User: An aspartate on a loop, sitting among helices and strands, marks the site on this target, a dephospho-CoA kinase/protein folding accessory domain-containing protein from Oscillospiraceae. What makes a 68-residue minibinder suit it?

Target sequence, possibly a single domain: MLGLKRGKVELLPHQEEWATKAGDTAAELWQILGDAAVDIQHVGSTSIPAICAKPILDLVVGVRDLKDVLPYRGALEQCGVVFRGEDAPGQLLFVMGDFEKDLRTHHIHVVQWGGEAWENYVNFRDYLTCFPQKAWQYDRCKKELAAEFSDNRNGYTAGKQELIRLLLQEAHTWRAGQRDQGKNEPC

Starting binder: SFDQEAYAILLDVAGNEKDARELYNIYDENLELGGTFEELRQEMARRVPSFTDEQFQEFGKFFLLARF

Here is the predicted structure of the unmutated complex.
């Protein structure tokens, strides 16, 4: 199942169809963007088999310069991929869904390929995929914070972001160690 | 539709509910128009003069991490 009303939080067990659906979307994006895209990958919690996720797919599109995607906004919109602006520094957002029902199915993040944001998305996914105990730590943290801090937004926000920051540091260190060994990716 | 995560970040960074509500409206308006992050910064500074450039940069960092 895919799609969630904006602002609602509902976690589903991992679904094998998410990878197929993300692949279909990536193929559509490749066909529209052509060589404006350097790489397109399925990222976020729906790309990590060991954890539950909101039924909203995350894809990351790596480009050489963020402005290179802007001429394609019309073609993307014709295929249901709607531009939502720069929602964070150095990151453009496109979304898909059934907007008459306020359902969101995809978040498509456009970032500079090989930049910090790109490496964060890819290394976070790969690290948690390779280390299920870390993935379980992340999943448990989100569930506990939501239950414990139902009306304490400061505690929820701070707890979640600190763990994400630490996991990103670990993921980058792990990736650097892989590259120094010159081996195939483990997993 | 209301973005509770974006509002929570703005509330935390701005430190008061009045400013957070106006900042959220500006954020949501800018997003609907397909505005840039610099356009967002300029409009927030114009409509909420107490929201500093340092707070805006902190909002951007928190918001980026919250996408995970």
């Amino acid at each position: 199942m895919l799609g969630l009303k904006r602002g609602k939080v509902e976690l589903l067990p991992h679904q094998e169809e998410w990878a197929t659906k993300a692949g279909d979307t990536a193929a559509e994006l490749w066909q529209i963007l052509g060589d404006a895209a350097v790489d397109i990958q399925h990222v976020g919690s729906t790309s990590i088999p060991a954890i539950c996720a909101k039924p909203i797919l995350d894809l990351v599109v790596g480009v050489r310069d963020l402005k290179d995607v802007l001429p394609y906004r019309g073609a993307l919109e014709q295929c249901g991929v709607v531009f939502r602006g720069e929602d964070a520094p150095g990151q453009l957002l496109f979304v898909m869904g059934d907007f008459e029902k306020d359902l969101r199915t995809h978040h498509i993040h456009v970032v500079q390929w090989g930049g910090e944001a790109w490496e964060n998305y890819v290394n976070f996914r790969d690290y948690l995929t390779c280390f299920p105990q870390k993935a379980w730590q992340y999943d448990r943290c989100k569930k506990e914070l939501a239950a414990e801090f139902s009306d304490n937004r400061n505690g929820y926000t701070a707890g979640k972001q600190e763990l994400i920051r630490l996991l990103l540091q670990e993921a980058h260190t792990w990736r650097a160690g892989q590259r120094d060994q010159g081996k195939n990716e483990p997993c | 539709s209301f973005d509770q995560e974006a509002y929570a970040i703005l509330l935390d960074v701005a430190g008061n509910e009045k400013d957070a509500r106006e900042l959220y409206n500006i954020y949501d308006e800018n997003l609907e128009l397909g505005g840039t992050f610099e356009e967002l910064r300029q409009e927030m500074a114009r409509r909420v003069p107490s929201f500093t450039d340092e707070q805006f940069q902190e909002f951007g960092k928190f918001f980026l991490l919250a996408r995970f």

Reply: We can compare each variant with the template, meaning the best design so far. Every gain, loss or tie is a computed estimate rather than a measurement, as is every structure.

User: I claim that the binder's Gly60→Ala variant binds better than the start. Agree or disagree?

Reply: Disagree; it is predicted to be about equal. The substitution adds a methyl group in helix 4, but neither version settles reliably on the target, so there are no contacts to interpret. The start remains the template.

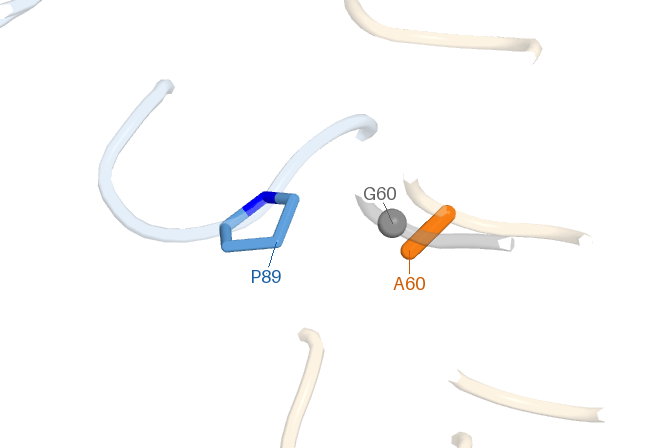
Gly60→Ala near target Pro89, with the old side chain gray, the new one orange and target residues blue. Dashes in these pictures mark polar contacts in a single prediction; the text follows the consensus of the predictions, so the two can differ.

User: Is Gly34→Thr/Phe62→His likely to make the binder stickier?

Reply: No, it is predicted to be less sticky. A loop glycine gains a branched side chain, and a helix 4 ring becomes more polar. With no trustworthy placement before or after, the cause is unclear, and neither substitution is kept.

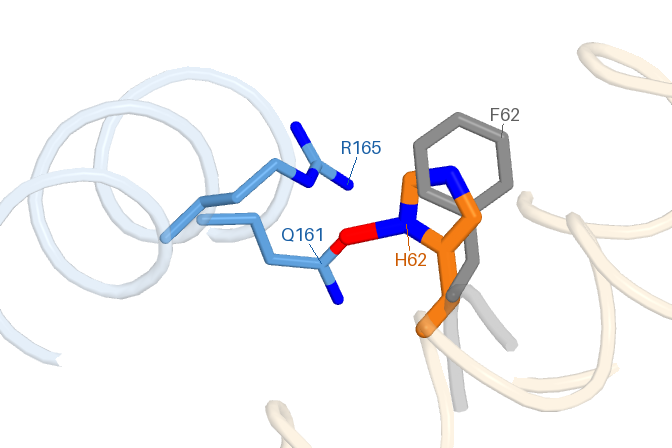
Phe62→His near target Gln161 and Arg165.

User: Determine whether binding rises after Gly35→Asn.

Reply: No, predicted binding stays flat. This loop position takes a polar amide without apparent cost, but the binder's position on the target is still uncertain. Gly35 stays.

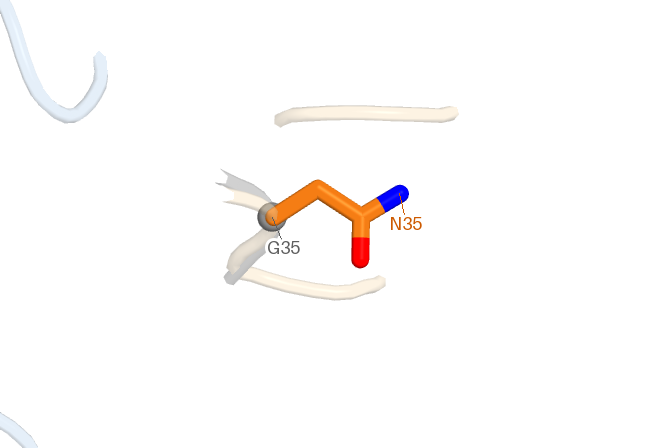
Gly35→Asn, with the old binder laid onto the new pose and no target residue close enough to draw.

User: With Ala8→Asp/Phe68→Ile, is binding tightened or loosened?

Reply: Tightened, by the look of the prediction, and the binder now has a well-defined placement. Its Asp8, in helix 1, lies against target Arg153 and forms a salt bridge with it. At the binder's tail, Ile68 nestles against target Asn120, Tyr121 and Phe124, a largely aromatic patch that plausibly suits a branched hydrocarbon. Either substitution could be responsible, and both enter the template.

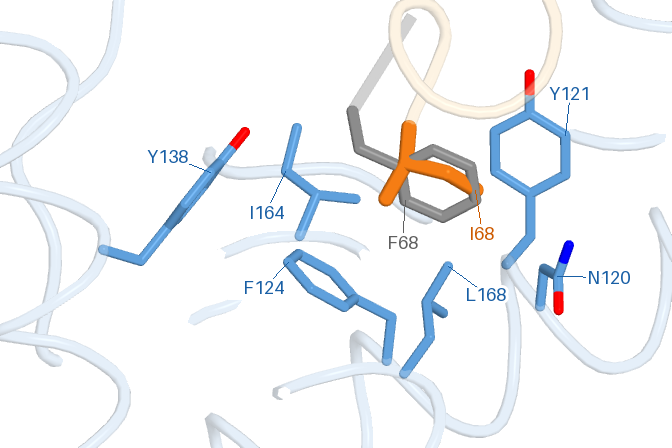
Phe68→Ile among target Asn120, Tyr121, Phe124, Tyr138, Ile164 and Leu168.

User: If Gly34→Ala were the only difference from this template, would binding remain the same?

Reply: Yes, it is expected to remain about the same. The binder's loop glycine only grazes target Phe83, Arg84 and Gly85, whereas alanine rests against the first two. Binder Ile9 also gains contact with target Thr157. The extra packing brings no evident benefit, so Gly34 stays.

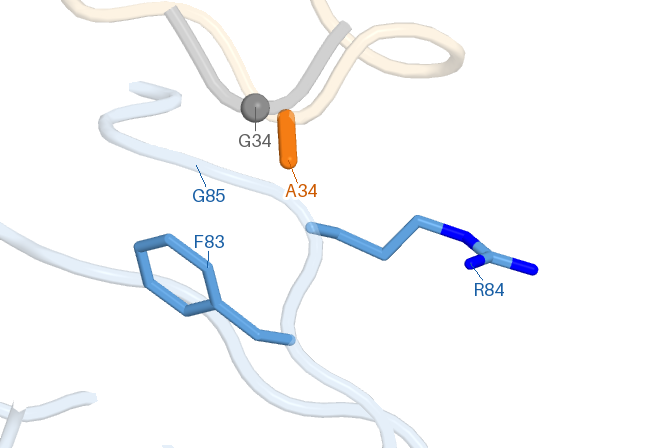
Gly34→Ala beside target Phe83, Arg84 and Gly85.

User: Classify Arg67→Tyr as affinity-enhancing, affinity-reducing or neutral.

Reply: Neutral, as modelled. Binder Arg67, in helix 4, forms a salt bridge with target Asp87, while tyrosine instead leans on target His107, His109 and Tyr121. Elsewhere, binder Phe2 gains a backbone hydrogen bond with target Gly7, and binder Glu5 a salt bridge with target Lys54. These gains may simply offset the lost charge pair. The template keeps arginine.

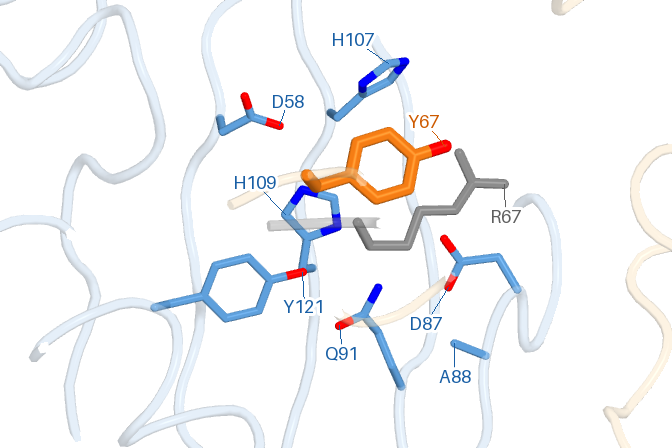
Arg67→Tyr with target residues including Asp87, His107, His109 and Tyr121.

User: Suppose I claim that Ala66→Thr makes a better binder than the template. Do you agree?

Reply: I disagree; it is predicted to bind far worse. Ala66, in the binder's helix 4, lightly brushes target Lys160 and Gln161, and with threonine there is no dependable placement. A side chain branched near the backbone may crowd this spot or strain the helix, though such light contacts do not explain so large a drop. Alanine stays.

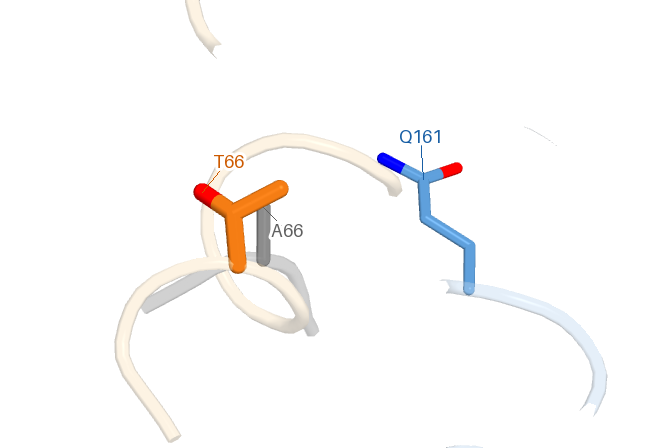
Ala66→Thr beside target Gln161.

User: Is Leu31→Arg/Ile68→Asn likely to be stickier toward the target?

Reply: No, far less sticky, according to the prediction. In the template, Leu31 of helix 2 rests on target Asp87, and Ile68 meets target Asn120, Tyr121 and Phe124. The variant has no clear binding arrangement. Losing hydrophobic packing is a reasonable explanation, but the blame cannot be divided between the substitutions, and both are dropped.

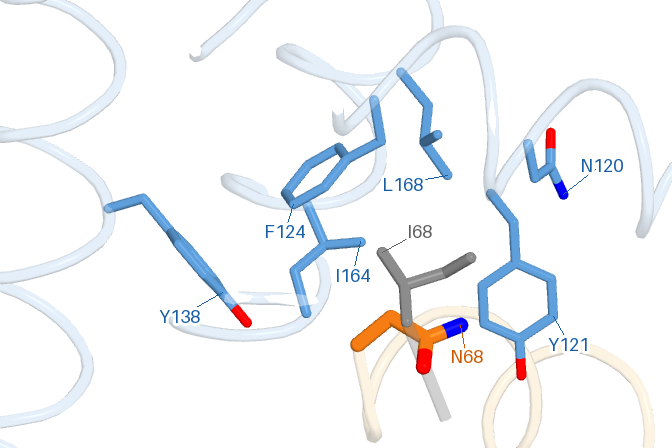
Ile68→Asn, with the variant laid onto the earlier design's pose, near target residues including Asn120, Tyr121 and Phe124.

User: Does binding rise after Glu5→Lys?

Reply: No, computed binding falls steeply. Glu5, in the binder's helix 1, forms a salt bridge with target Lys160. Reversing its charge would put two positive side chains together, which probably explains why the variant no longer docks convincingly. Glutamate is retained.

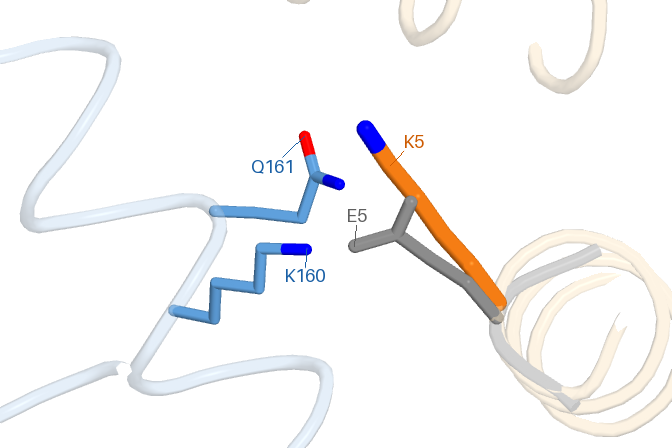
Glu5→Lys, with the variant laid onto the earlier design's pose, near target Lys160 and Gln161.

User: Does Gln4→Glu tighten binding or loosen it?

Reply: Seemingly neither, in the prediction. At this helix 1 position, glutamine and glutamate both lie against target Arg153. An acid beside an arginine might look attractive, but no salt bridge appears, and the template is unchanged.

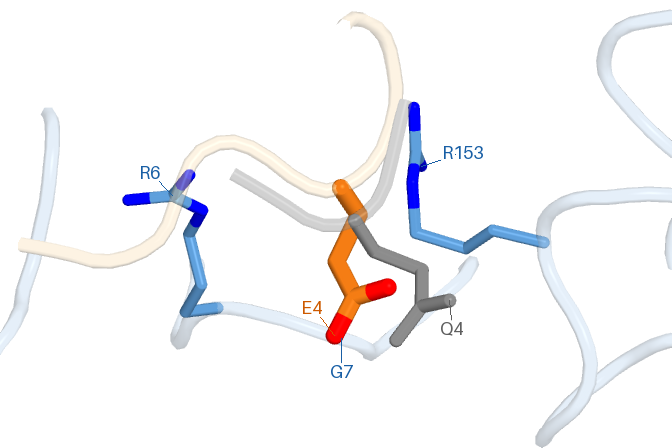
Gln4→Glu, with the old binder laid onto the new pose, near target Arg6, Gly7 and Arg153.

User: If Leu31→Gln/Ala66→Gly were the only difference from the template, would binding hold steady?

Reply: No, it is expected to decrease greatly. The template sets Leu31 against target Asp87 and Ala66 just within reach of target Lys160 and Gln161, while the variant cannot be placed with confidence. Glutamine is more polar than leucine, and glycine tends to loosen helices, so either could hurt. Neither is carried forward.

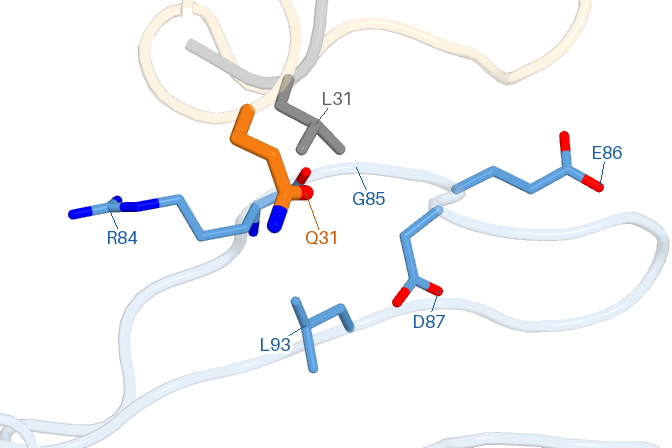
Leu31→Gln near target Arg84, Gly85, Glu86, Asp87 and Leu93.

User: How would you classify Gly35→Lys/Leu64→Ala: affinity-enhancing, affinity-reducing or neutral?

Reply: Its predicted effect is neutral. Binder position 35 keeps its hydrogen bond to target Glu86, presumably because a bond between backbones needs no particular side chain. In helix 4, trimming binder Leu64 reduces its packing with target Ala88 to a light touch. The pair is tolerated but not adopted.

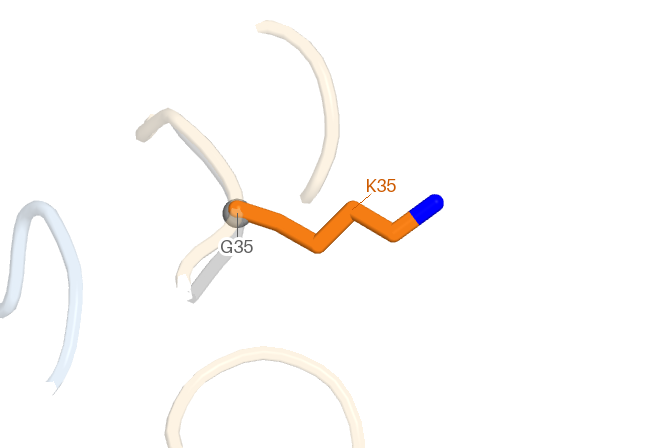
Gly35→Lys, with no target residue close enough to draw.

User: My claim is that Tyr27→Asn binds better than the template. Agree or disagree?

Reply: Disagree; modelled binding is far worse. Tyr27, in the binder's helix 2, only skims target Asp87, yet asparagine leaves the binder without a reliable placement. That faint contact does not account for the loss. The large ring might support the binder's own fold, and it stays in the template.

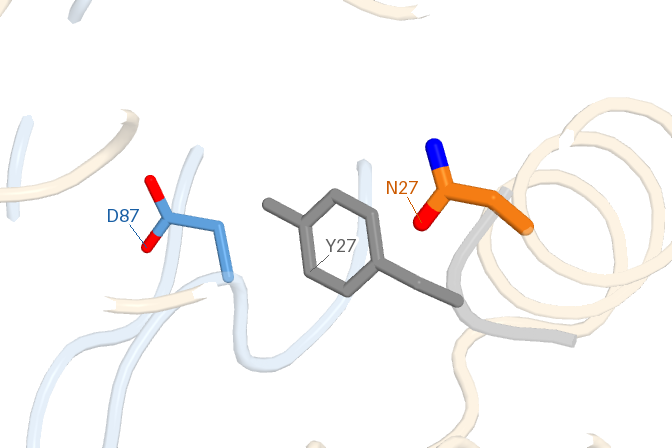
Tyr27→Asn near target Asp87.

User: Is Leu64→Met/Leu65→Met likely to make the binder stickier?

Reply: No, the prediction makes it less sticky. These helix 4 leucines sit against target Ala88 and Ile164, respectively, and with methionines the docking becomes uncertain. Methionine is also hydrophobic, but its flexible, unbranched chain may fit less well at one or both positions. The leucines remain.

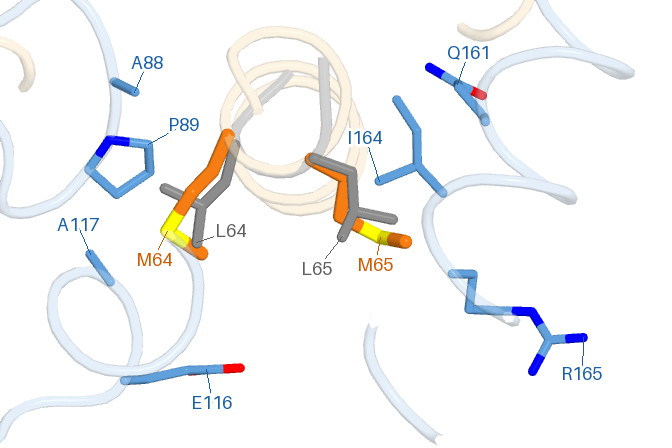
Leu64→Met/Leu65→Met near target residues including Ala88, Pro89, Gln161, Ile164 and Arg165.

User: Determine whether binding rises after Phe62→Arg.

Reply: Yes, predicted binding rises sharply. Phe62, in the binder's helix 4, lies against target Gln161 and hydrogen-bonds to it through the backbone. Arginine preserves this and adds a side-chain hydrogen bond to the same glutamine, which a phenyl ring cannot offer.

The interface also shifts elsewhere. Binder Asp8 gains packing with target Asn154, binder Arg67 takes over from Phe63 in pressing on target Asp87, and binder Leu65 moves from target Ile164 to Arg165. The new bond and this resettling probably both contribute. Arg62 joins the template.

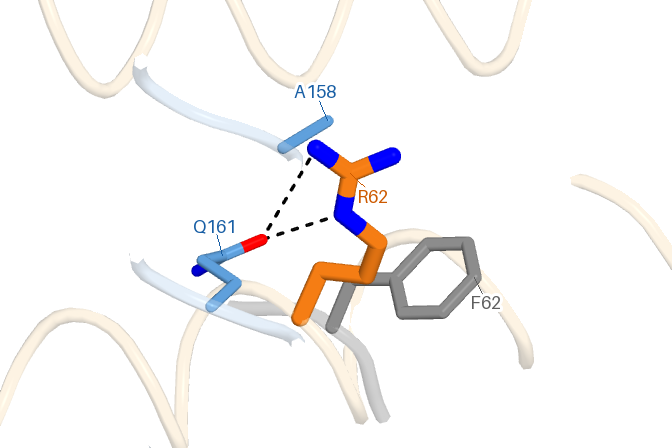
Phe62→Arg beside target Ala158 and Gln161.

User: With Ile9→Met, is binding tightened or loosened?

Reply: Greatly loosened, going by the prediction. Ile9, in the binder's helix 1, sits against target Gln161, which methionine hardly reaches. Binder Arg62 also loses its side-chain hydrogen bond to that glutamine, binder Asp8 its packing with target Asn154, and binder Tyr27 a hydrogen bond it makes in this template to the backbone of target Asp87. Isoleucine's shape may hold the wider interface in register, and it is retained.

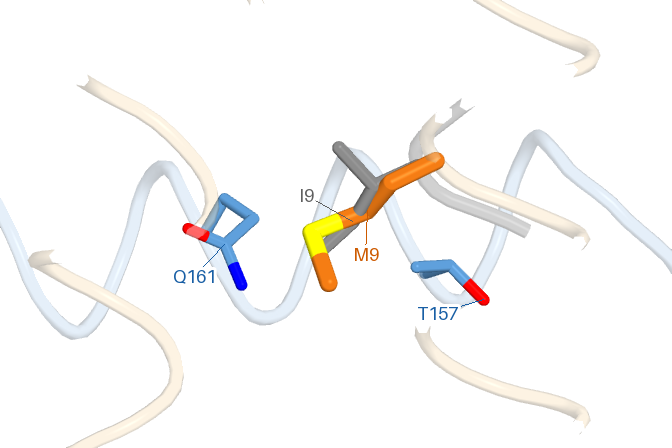
Ile9→Met near target Thr157 and Gln161.

User: If Ser1→Ala/Leu65→Glu were the only difference, would binding remain the same?

Reply: No, it is predicted to decrease. The binder's first residue touches target Arg6 either way. In helix 4, Leu65 lies along target Gln161 and Arg165, whereas glutamate only grazes Ile164 and Arg165. Binder Asp8, Arg62 and Leu64 also lose packing with target Asn154, Gln161 and Pro89, respectively. The contacts point toward position 65, although it is not changed alone. Neither substitution is kept.

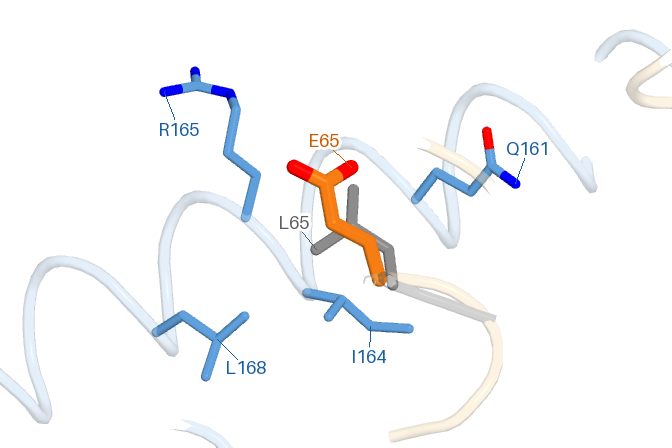
Leu65→Glu near target Gln161, Ile164, Arg165 and Leu168.

User: Classify Phe63→Ile as affinity-enhancing, affinity-reducing or neutral.

Reply: Affinity-enhancing, as computed. Phe63, in the binder's helix 4, makes only glancing contact with target Asp87 and Ala88, while isoleucine settles against Ala88. The smaller side chain may fit this target loop better. The gain comes despite binder Arg62, Leu64 and Leu65 losing packing with target Gln161, Pro89 and Arg165, respectively, so the contacts explain it only partly. Ile63 enters the template.

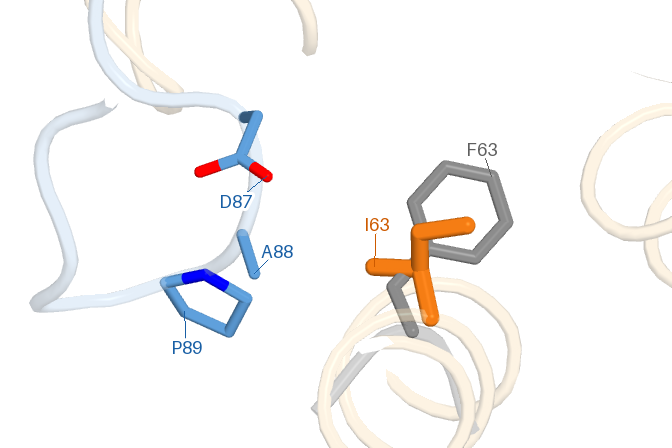
Phe63→Ile beside target Asp87, Ala88 and Pro89.

User: Which design is best overall?

Reply: The one carrying Ala8→Asp/Phe62→Arg/Phe63→Ile/Phe68→Ile. It is predicted to bind far better than the start, and its interface is modelled with confidence.

Its sequence: SFDQEAYDILLDVAGNEKDARELYNIYDENLELGGTFEELRQEMARRVPSFTDEQFQEFGKRILLARI

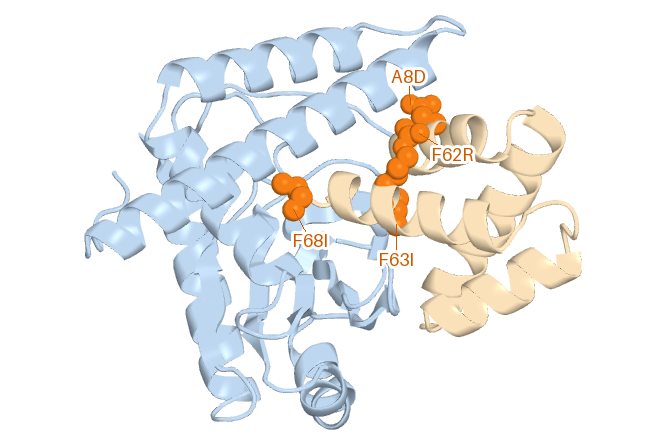
The whole final complex, with the target pale blue, the binder pale orange and side chains that differ from the start as orange spheres.

User: What does this target want from a binder?

Reply: The predictions favor acids on the binder's helix 1 where they can form salt bridges: Glu5 with target Lys160, and Asp8 with target Arg153. Around target Gln161, they favor branched Ile9 for packing and Arg62 for hydrogen bonding, with Leu65 alongside.

The target's Asp87 loop is met by binder Tyr27, Leu31 and Phe37, with compact Ile63 against target Ala88. Binder Arg67 pairs with that aspartate, though tyrosine does about as well through other contacts. At the tail, hydrophobic Ile68 fits against target Asn120, Tyr121, Phe124 and Ile164, although its benefit is never separated from that of Asp8.

Binder positions 4, 34 and 35 accept some substitutions without gain. The predictions argue against a positive charge at 5, methionine at 9, a small polar residue at 27 and threonine at 66. Less directly, through paired substitutions, they also discourage polar replacements for Leu31, Leu65 and Ile68.